The target is a LytTR family transcriptional regulator from the Terrabacteria group, or possibly one domain of it. Its binding site combined an exposed strand near the N-terminus with neighbouring strands and helices. The starting design, a 71-residue minibinder, paired its first strand with that target strand and laid its second helix alongside. All structures and binding outcomes here were computer predictions, not measurements.

Target sequence: MRTAIFMLETSDGKVYKSLITLERLESTLGDSFLKVHRSRLVSVMAIHDITDKVNLNNGERLGYVARRKKELTAALAEKRARLIGTLDSETPPMPDDELHAQYRCFDALPIAFTDIEMVLDEDKNAVDWIFRYANPALAWLEKVPLHELLGRSFRSVFPNMDSKWLKSYERAALYGETLELIDHSPEIDTYLKIICFPTQPGHCGCLLFDIAEMKFAEDSGDAHNAKLRYFARMLAKLL

Starting design: MSEELKVRIKELDSDEILLIIIKDGVTIIYRYKGKDLDSDDYEKSKPIARFYNKKLGKELREQLLKLAKEN

Predicted complex (target, then binder):
């Protein structure tokens, strides 16, 4: 029977220390962790995907027994589905009129912003999103009238979906991450920085910055990213 | 003002430590090498997860405290 040392410290100085079986530990950590290689526990939220390796969001790649690929992929999907269900069951979705009232101060914001709702398939994988709120700056950036975005899914408005955007929005909306993307948008032929962050269960907020001029200015790239991340974190606290 | 929780987990025959830090709605998870639970080498490592979901962090905190108190 495999055993681990468990030590928990609280800020008031209490220390709990015990020997715990890996079985007890795994059952306690349940839906939040996946057992990968030789009892190695990995946070479900840290996993990007499973290919020939378990690929983590930080770029780390973990080995596993190849025969377990189907098992691990299914277990990951099941644990993600239960985590999503936990988030959904406690908070009813905000009605559209309340959501628009919450974002009224963004109507005049010159930064493109949208709150999107993820659309899930039967296996609880994100496959689309719906624009629940969008400001005029977003409509201008996307070159689509605002009334043609609101309440519509991405796939109903645009011909192509990049899986990279979809996967990142999934992480923000379903797993609570704040993250950023920098890539070329073929739809509007420019470089975008997108900062996405959780807003309500199944939703994320997305700030979109046209950074074509800044990307070619060079020496402020790192400073620019830090400022954008700070701004996004401040906006998330307001909500 | 918010309570910080640090949990270190090390399998007896392993040189790896799993560290979970929960504070102010932020959860940070490290995996790093160390023979003893007293090792602070995690600060040189990149965390394997960081998330800002207060609800998930609160649930994980409660599960870890329950585990600690039941033993």
């Amino acid at each position: 029977m495999r055993t681990a040392i468990f030590m928990l410290e609280t800020s008031d100085g209490k220390v709990y220390k015990s020997l715990i079986t890996l079985e007890r530990l795994e059952s306690t950590l349940g839906d939040s962790f996946l057992k990968v290689h030789r009892s190695r526990l990995v946070s479900v939220m840290a996993i990007h995907d499973i290919t020939d390796k378990v690929n983590l969001n930080n770029g780390e790649r973990l080995g596993y027994v190849a025969r377990r690929k189907k098992e691990l992929t299914a277990a990951l999907a099941e644990k993600r589905a239960r985590l999503i269900g936990t988030l959904d069951s406690e908070t009813p979705p905000m009605p559209d009129d309340e959501l628009h009232a919450q974002y009224r101060c963004f109507d005049a914001l010159p930064i493109a912003f949208t709150d999107i709702e993820m659309v899930l398939d039967e296996d609880k994988n994100a496959v689309d999103w719906i624009f629940r709120y969008a400001n005029p700056a977003l409509a201008w950036l996307e070159k689509v009238p605002l009334h043609e975005l609101l309440g519509r899914s991405f796939r109903s408005v645009f011909p192509n979906m990049d899986s990279k955007w979809l996967k990142s929005y999934e992480r923000a909306a379903l797993y609570g991450e704040t993250l950023e993307l920098i890539d070329h948008s073929p739809e509007i032929d420019t470089y975008l920085k997108i900062i996405c962050f959780p807003t309500q269960p199944g939703h994320c907020g997305c700030l979109l910055f046209d950074i074509a001029e800044m990307k070619f200015a060079e020496d402020s790239g790192d400073a620019h990213n830090a400022k954008l991340r700070y701004f996004a974190r401040m906006l998330a606290k307001l909500l | 003002m918010s309570e910080e929780l640090k949990v270190r987990i090390k399998e007896l025959d392993s040189d790896e430590i799993l560290l979970i830090i929960i504070k102010d709605g932020v959860t940070i998870i490290y995996r790093y090498k160390g023979k003893d639970l007293d090792s602070d080498d995690y600060e040189k490592s990149k965390p394997i997860a960081r998330f800002y979901n207060k609800k998930l962090g609160k649930e994980l905190r409660e599960q870890l405290l329950k585990l600690a108190k039941e033993n």

## Mutant 1: F51Y

F51Y was a predicted loss for binding. Phe51, on the binder's fourth strand, had rested against target Met45. Tyrosine added only a hydroxyl, yet the mutant could not be placed reliably, leaving the cause unclear.

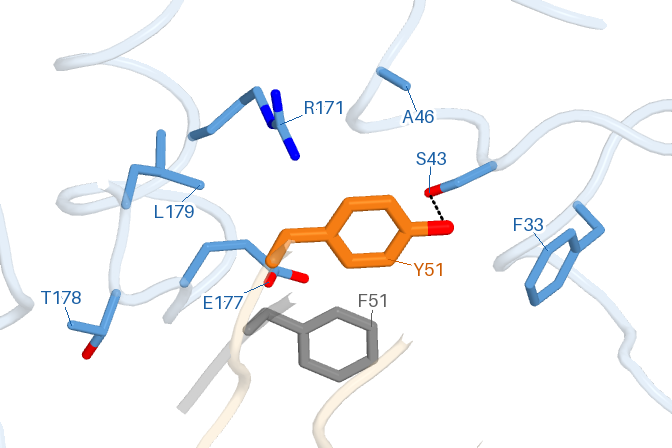
F51Y near target Phe33, Ser43 and Ala46, with the old side chain gray, the new one orange and target residues blue. These views use one predicted model apiece and draw its polar contacts as dashes; the text counts only contacts that most of the models share.

## Mutant 2: K10H

Under K10H, the modelled interaction was essentially unaffected. Both residues, on the binder's first strand, hydrogen-bonded to target Ile5 backbone to backbone, which requires no particular side chain. Lysine was retained.

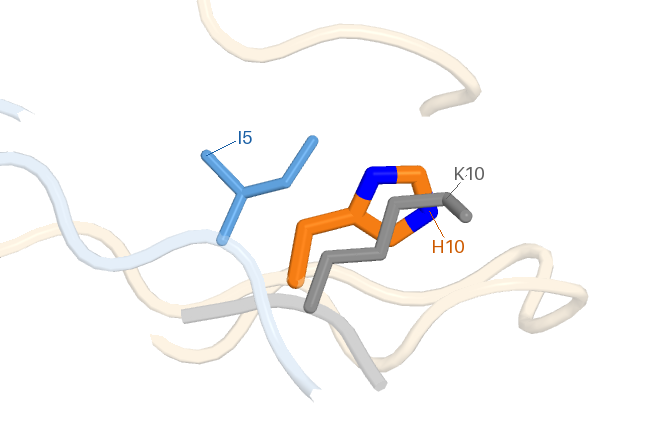
K10H beside target Ile5.

## Mutant 3: K46L

With K46L, the binder was expected to bind about as well as before. The loop lysine had touched target Asn58, whereas leucine found no lasting partner, suggesting that this contact mattered little. The edit was not kept.

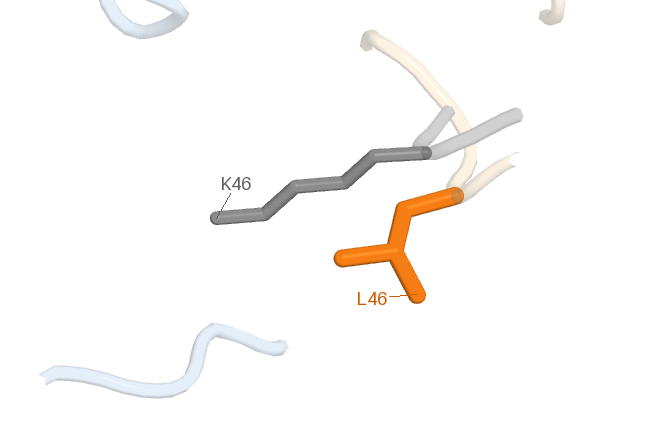
K46L, with the old binder laid onto the new pose and no target residue close enough to draw.

## Mutant 4: R31Q

R31Q seemed to hurt predicted binding, and the mutant's placement was uncertain. Arg31, on the binder's third strand, had hydrogen-bonded to the backbone of target Leu41 despite the like charge of target Arg40 nearby. Its reach may have been worth that repulsion.

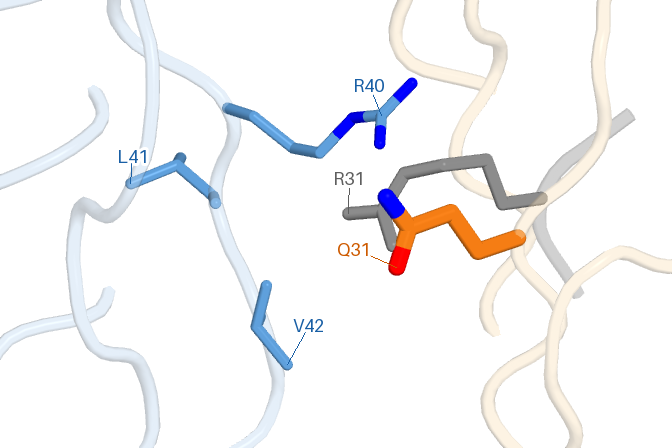
R31Q laid onto the earlier pose, near target Arg40, Leu41 and Val42.

## Mutant 5: I20P/L37Q/L56N

I20P/L37Q/L56N amounted to a large downgrade in predicted binding, with no trustworthy pose. Binder Ile20 had met target Phe33, Leu37 had covered target Ile5 and Met7, and Leu56 had met target Met45 and Leu83. Proline can disrupt a strand and amides replace hydrophobic packing poorly, but no single edit could be blamed.

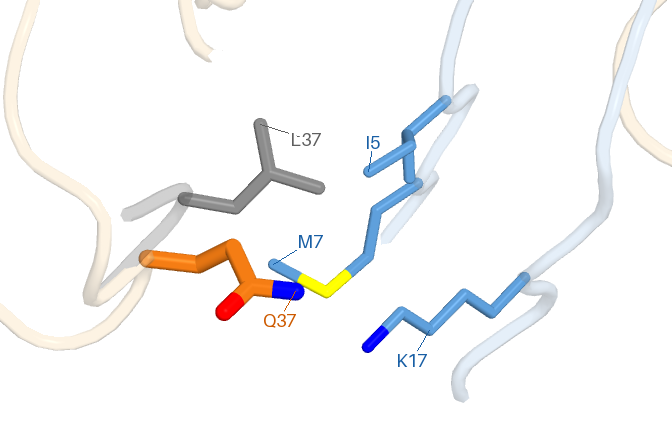
L37Q laid onto the earlier pose, near target Ile5, Met7 and Lys17.

## Mutant 6: L12I/L56E

L12I/L56E was a predicted gain for binding. In a binder loop, Ile12 preserved leucine's backbone bond to target Thr3 and its packing against Thr3 and Ile5. On the second helix, Glu56 gave up target Met45 but stayed against Leu83 and hydrogen-bonded to Ser32. Binder Leu18 and Leu60 also gained contact with target Phe33 and Leu29, respectively. The pair, whose contributions were not separated, entered the working design.

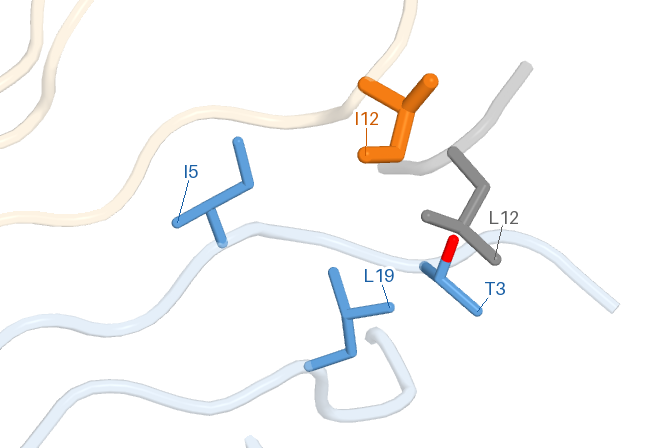
L12I among target Thr3, Ile5 and Leu19.

## Mutant 7: N53D/N71H

Under N53D/N71H, the modelled interaction was strongly disfavoured, and no dependable pose emerged. The binder's loop residue Asn53 had touched and hydrogen-bonded to target Thr86, while its terminal Asn71 only grazed target Ser18, Leu19, Ile20 and Arg24. Aspartate lacks asparagine's side-chain hydrogen-bond donor, a possible cause, though histidine could also have been responsible.

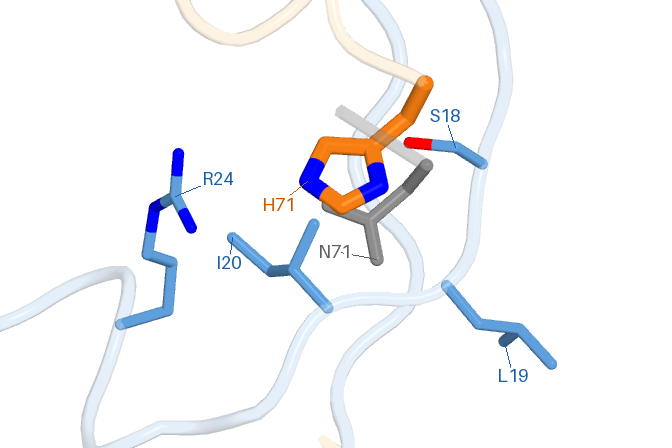
N71H near target Ser18, Leu19, Ile20 and Arg24.

## Mutant 8: K10R

As for K10R, the binder ended up with better predicted binding, and the edit joined the working design. Arginine made the same backbone pairing with target Ile5 as lysine and histidine had, so the contacts did not explain the gain.

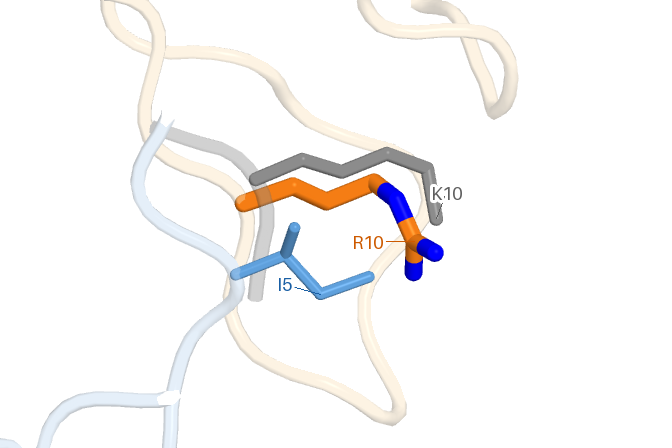
K10R beside target Ile5.

## Mutant 9: D38S/F51L

D38S/F51L appeared to hurt computed binding badly. Binder loop position 38 merely brushed target Met7 before and after. Leu51 kept target Met45 and added Leu83, while binder Ala49 lost target Ala46 and Arg50 gained target Gly176. Removing the ring may have shifted the fourth strand, but the serine's effect was not isolated.

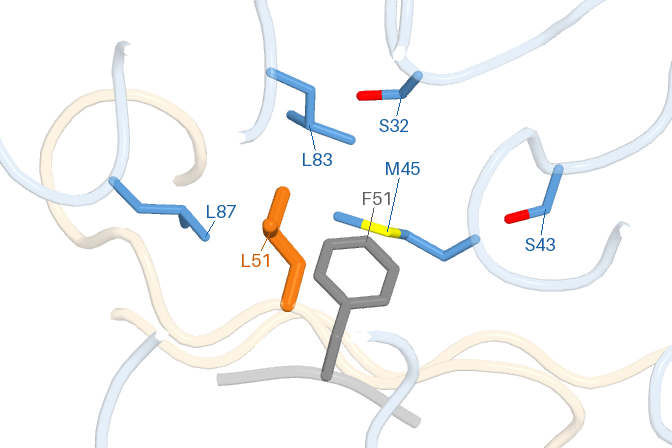
F51L near target Ser32, Ser43, Met45, Leu83 and Leu87.

## Mutant 10: E11Q/L65E

E11Q/L65E represented a steep downgrade in predicted binding. On the binder's first strand, Gln11 kept target Leu22 and added packing and a backbone hydrogen bond at target Leu41. On the second helix, Glu65 scarcely reached target Leu8, which leucine had packed against. New salt bridges formed elsewhere, but binder Glu16 lost target Arg40, and Ile20 and Ile29 left target Phe33. Either edit might have unseated the binder.

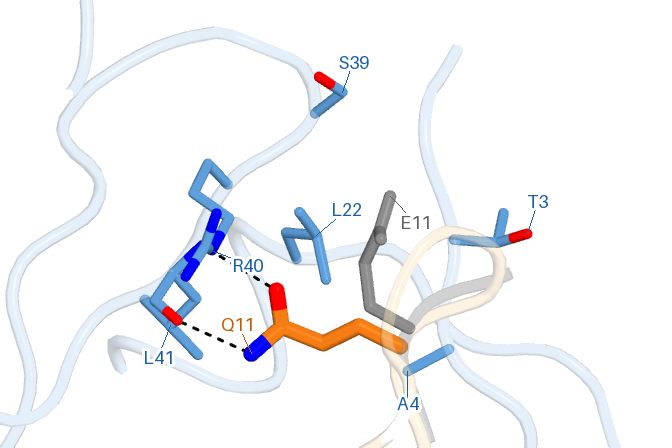
E11Q near target Leu22, Ser39, Arg40 and Leu41, with the old binder laid onto the new pose.

## Mutant 11: E16Y

E16Y was a loss for modelled binding. Glu16, on the binder's second strand, had formed a salt bridge with target Arg40, whereas the neutral tyrosine made no persistent contact. Binder Ile12 also slipped off target Ile5. The lost charge pair was the likeliest explanation.

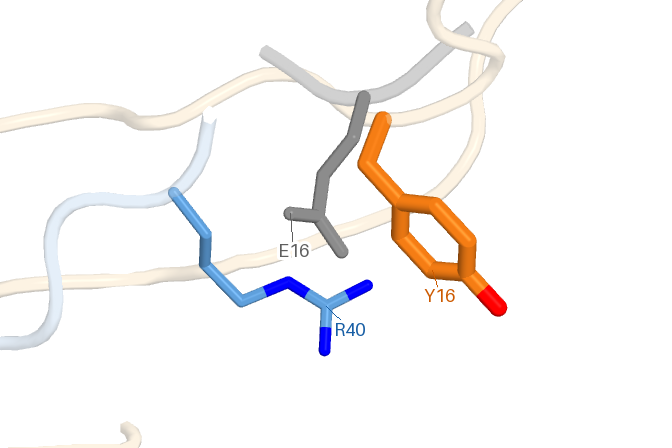
E16Y beside target Arg40.

## Mutant 12: F51Y

Under F51Y, now in a design carrying K10R/L12I/L56E, the predicted interaction was favoured. Tyr51 retained the contact with target Met45 and also reached target Gly176, and it entered the working design. The same edit had scored against the starting binder, so its value apparently depended on the surrounding residues.

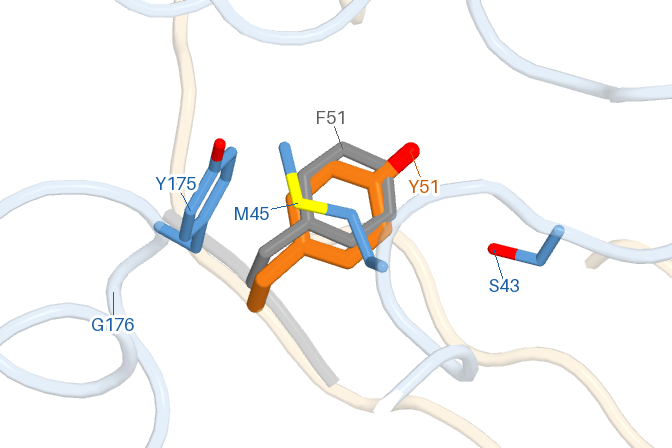
F51Y near target Ser43, Met45, Tyr175 and Gly176.

## Mutant 13: D13E/I29V/L60I

With D13E/I29V/L60I, the binder was predicted to bind better, and all three edits were carried forward. Binder loop residue 13, previously without a stable partner, now brushed target Arg2. On the third strand, the smaller Val29 kept target Phe33 and added Ser43. Helical Ile60 only skimmed target Leu29 and Ser32, while binder Ile20 gained contact with that leucine. Other contacts came and went, suggesting a subtle repacking attributable to no one edit.

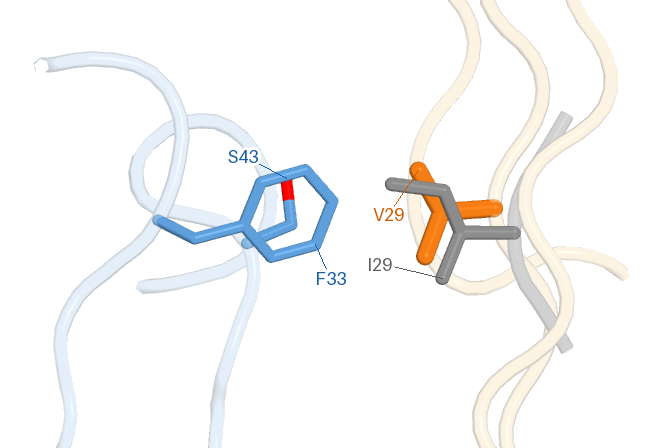
I29V beside target Phe33 and Ser43.

## Mutant 14: A49W

A49W looked very harmful to predicted binding. Ala49, on the binder's fourth strand, had nestled against target Met45 and Ala46, but tryptophan met Ser43 instead. Binder Val29 lost target Ser43, and Arg31 traded its salt bridge with target Glu60 and contact with Leu62 for a bond to Leu41's backbone. The bulky indole probably displaced the sheet.

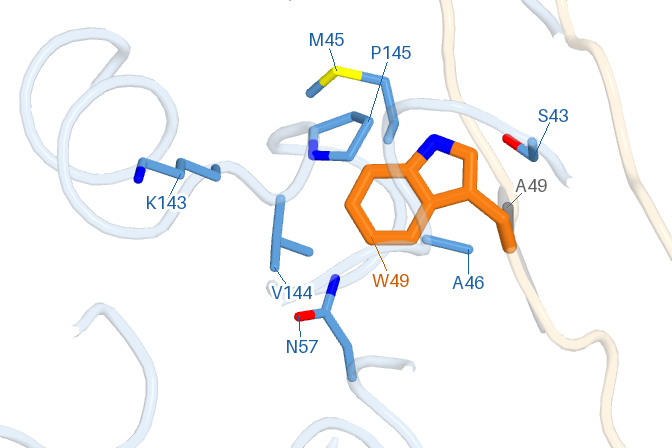
A49W near target Ser43, Met45 and Ala46, with the old binder laid onto the new pose.

## Mutant 15: R50G

R50G counted as a downgrade to computed binding. Binder Arg50 had no consistent target partner, and glycine actually gained a backbone hydrogen bond with target Thr178. The contacts did not account for the loss, though glycine's flexibility may have loosened the fourth strand.

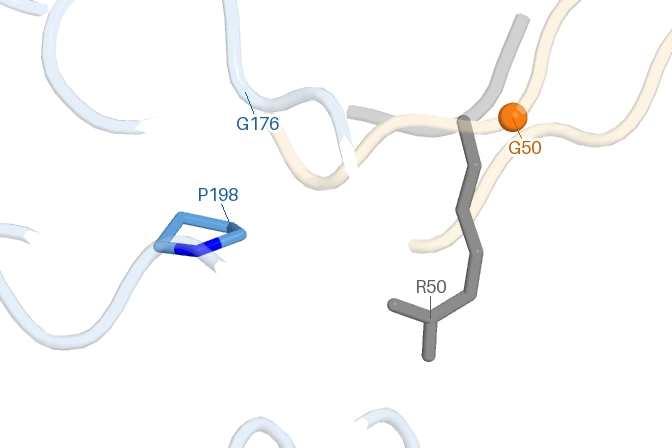
R50G near target Gly176 and Pro198.

## Mutant 16: K54N/A68L

K54N/A68L was a large predicted loss for binding. On the binder's second helix, Asn54 lost lysine's faint touch with target Glu90, while Leu68 faced the same target Phe6, Leu8 and Tyr16 as alanine. Binder Lys69 lost target Tyr16, Arg31 lost target Leu62, and Ile12 swapped target Leu19 for Ile5. Crowding by leucine was plausible but was not tested alone.

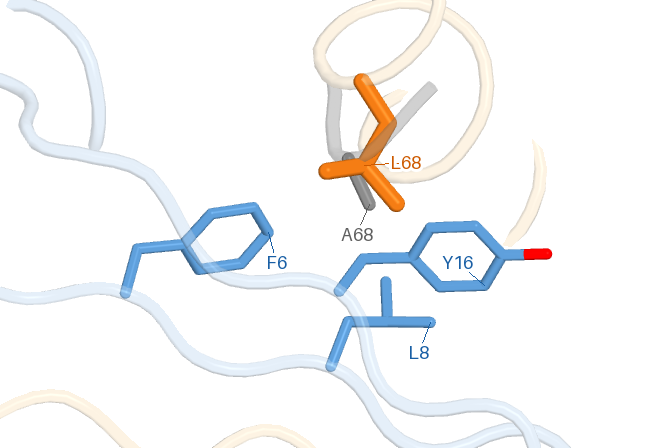
A68L against target Phe6, Leu8 and Tyr16.

## Mutant 17: E56I

Under E56I, the modelled interaction was sharply disfavoured. Isoleucine kept target Leu83 and added Leu87 but could not make glutamate's hydrogen bond to target Ser32. Binder Arg8 and Arg31 also lost packing against target Met7 and Leu62, respectively. This helical position apparently gained more from a polar tip than from extra hydrophobic contact.

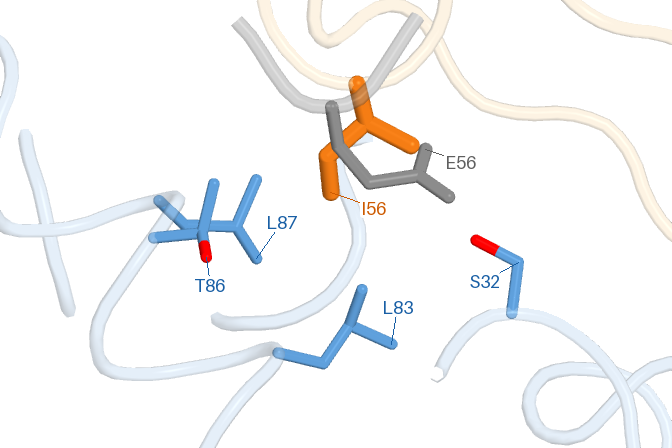
E56I among target Ser32, Leu83, Thr86 and Leu87.

## What the target wants

The best design was mutant 13, carrying K10R/L12I/D13E/I29V/F51Y/L56E/L60I. Its predicted binding was far better than the starting design's, and its interface was modelled with confidence.

Final design: MSEELKVRIREIESDEILLIIIKDGVTIVYRYKGKDLDSDDYEKSKPIARYYNKKEGKEIREQLLKLAKEN

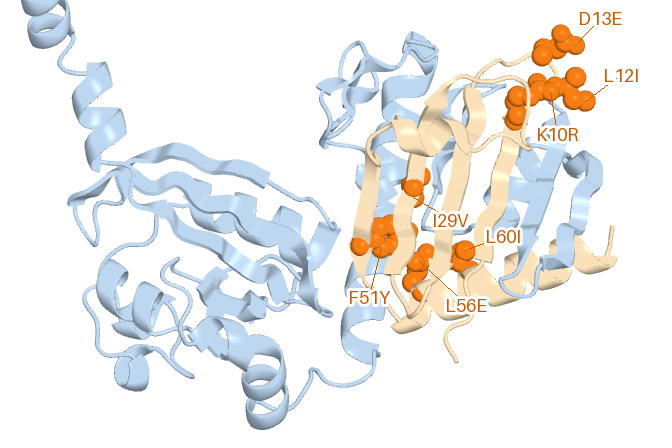
The final complex, with the target pale blue, the binder pale orange and side chains changed from the start as orange spheres.

The predictions favoured a binder whose residues 4 to 12 paired with the target backbone from Ser11 to Thr3, with arginine preferred at position 10. Hydrophobic side chains carried much of the remaining interface: binder Leu18, Ile20 and Val29 around target Phe33, Leu37 against target Ile5 and Met7, and Leu64, Leu65, Leu67 and Ala68 over target Phe6 and Leu8.

Specific polar partners were also favoured: binder Glu16 for target Arg40, Glu56 for target Ser32, and a long, positive Arg31 for target Glu60. Near target Met45, the models preferred a small residue at binder position 49 and an aromatic at 51, with tyrosine helping only in the later background.

The predictions argued against bulk at position 49, glycine at 50, and removing the charges at 16, 31 or 56. Combined edits also cast doubt on enlarging Ala68 or making the hydrophobic positions polar. Added contacts alone were a poor guide, since several mutants gained some while their predicted binding fell.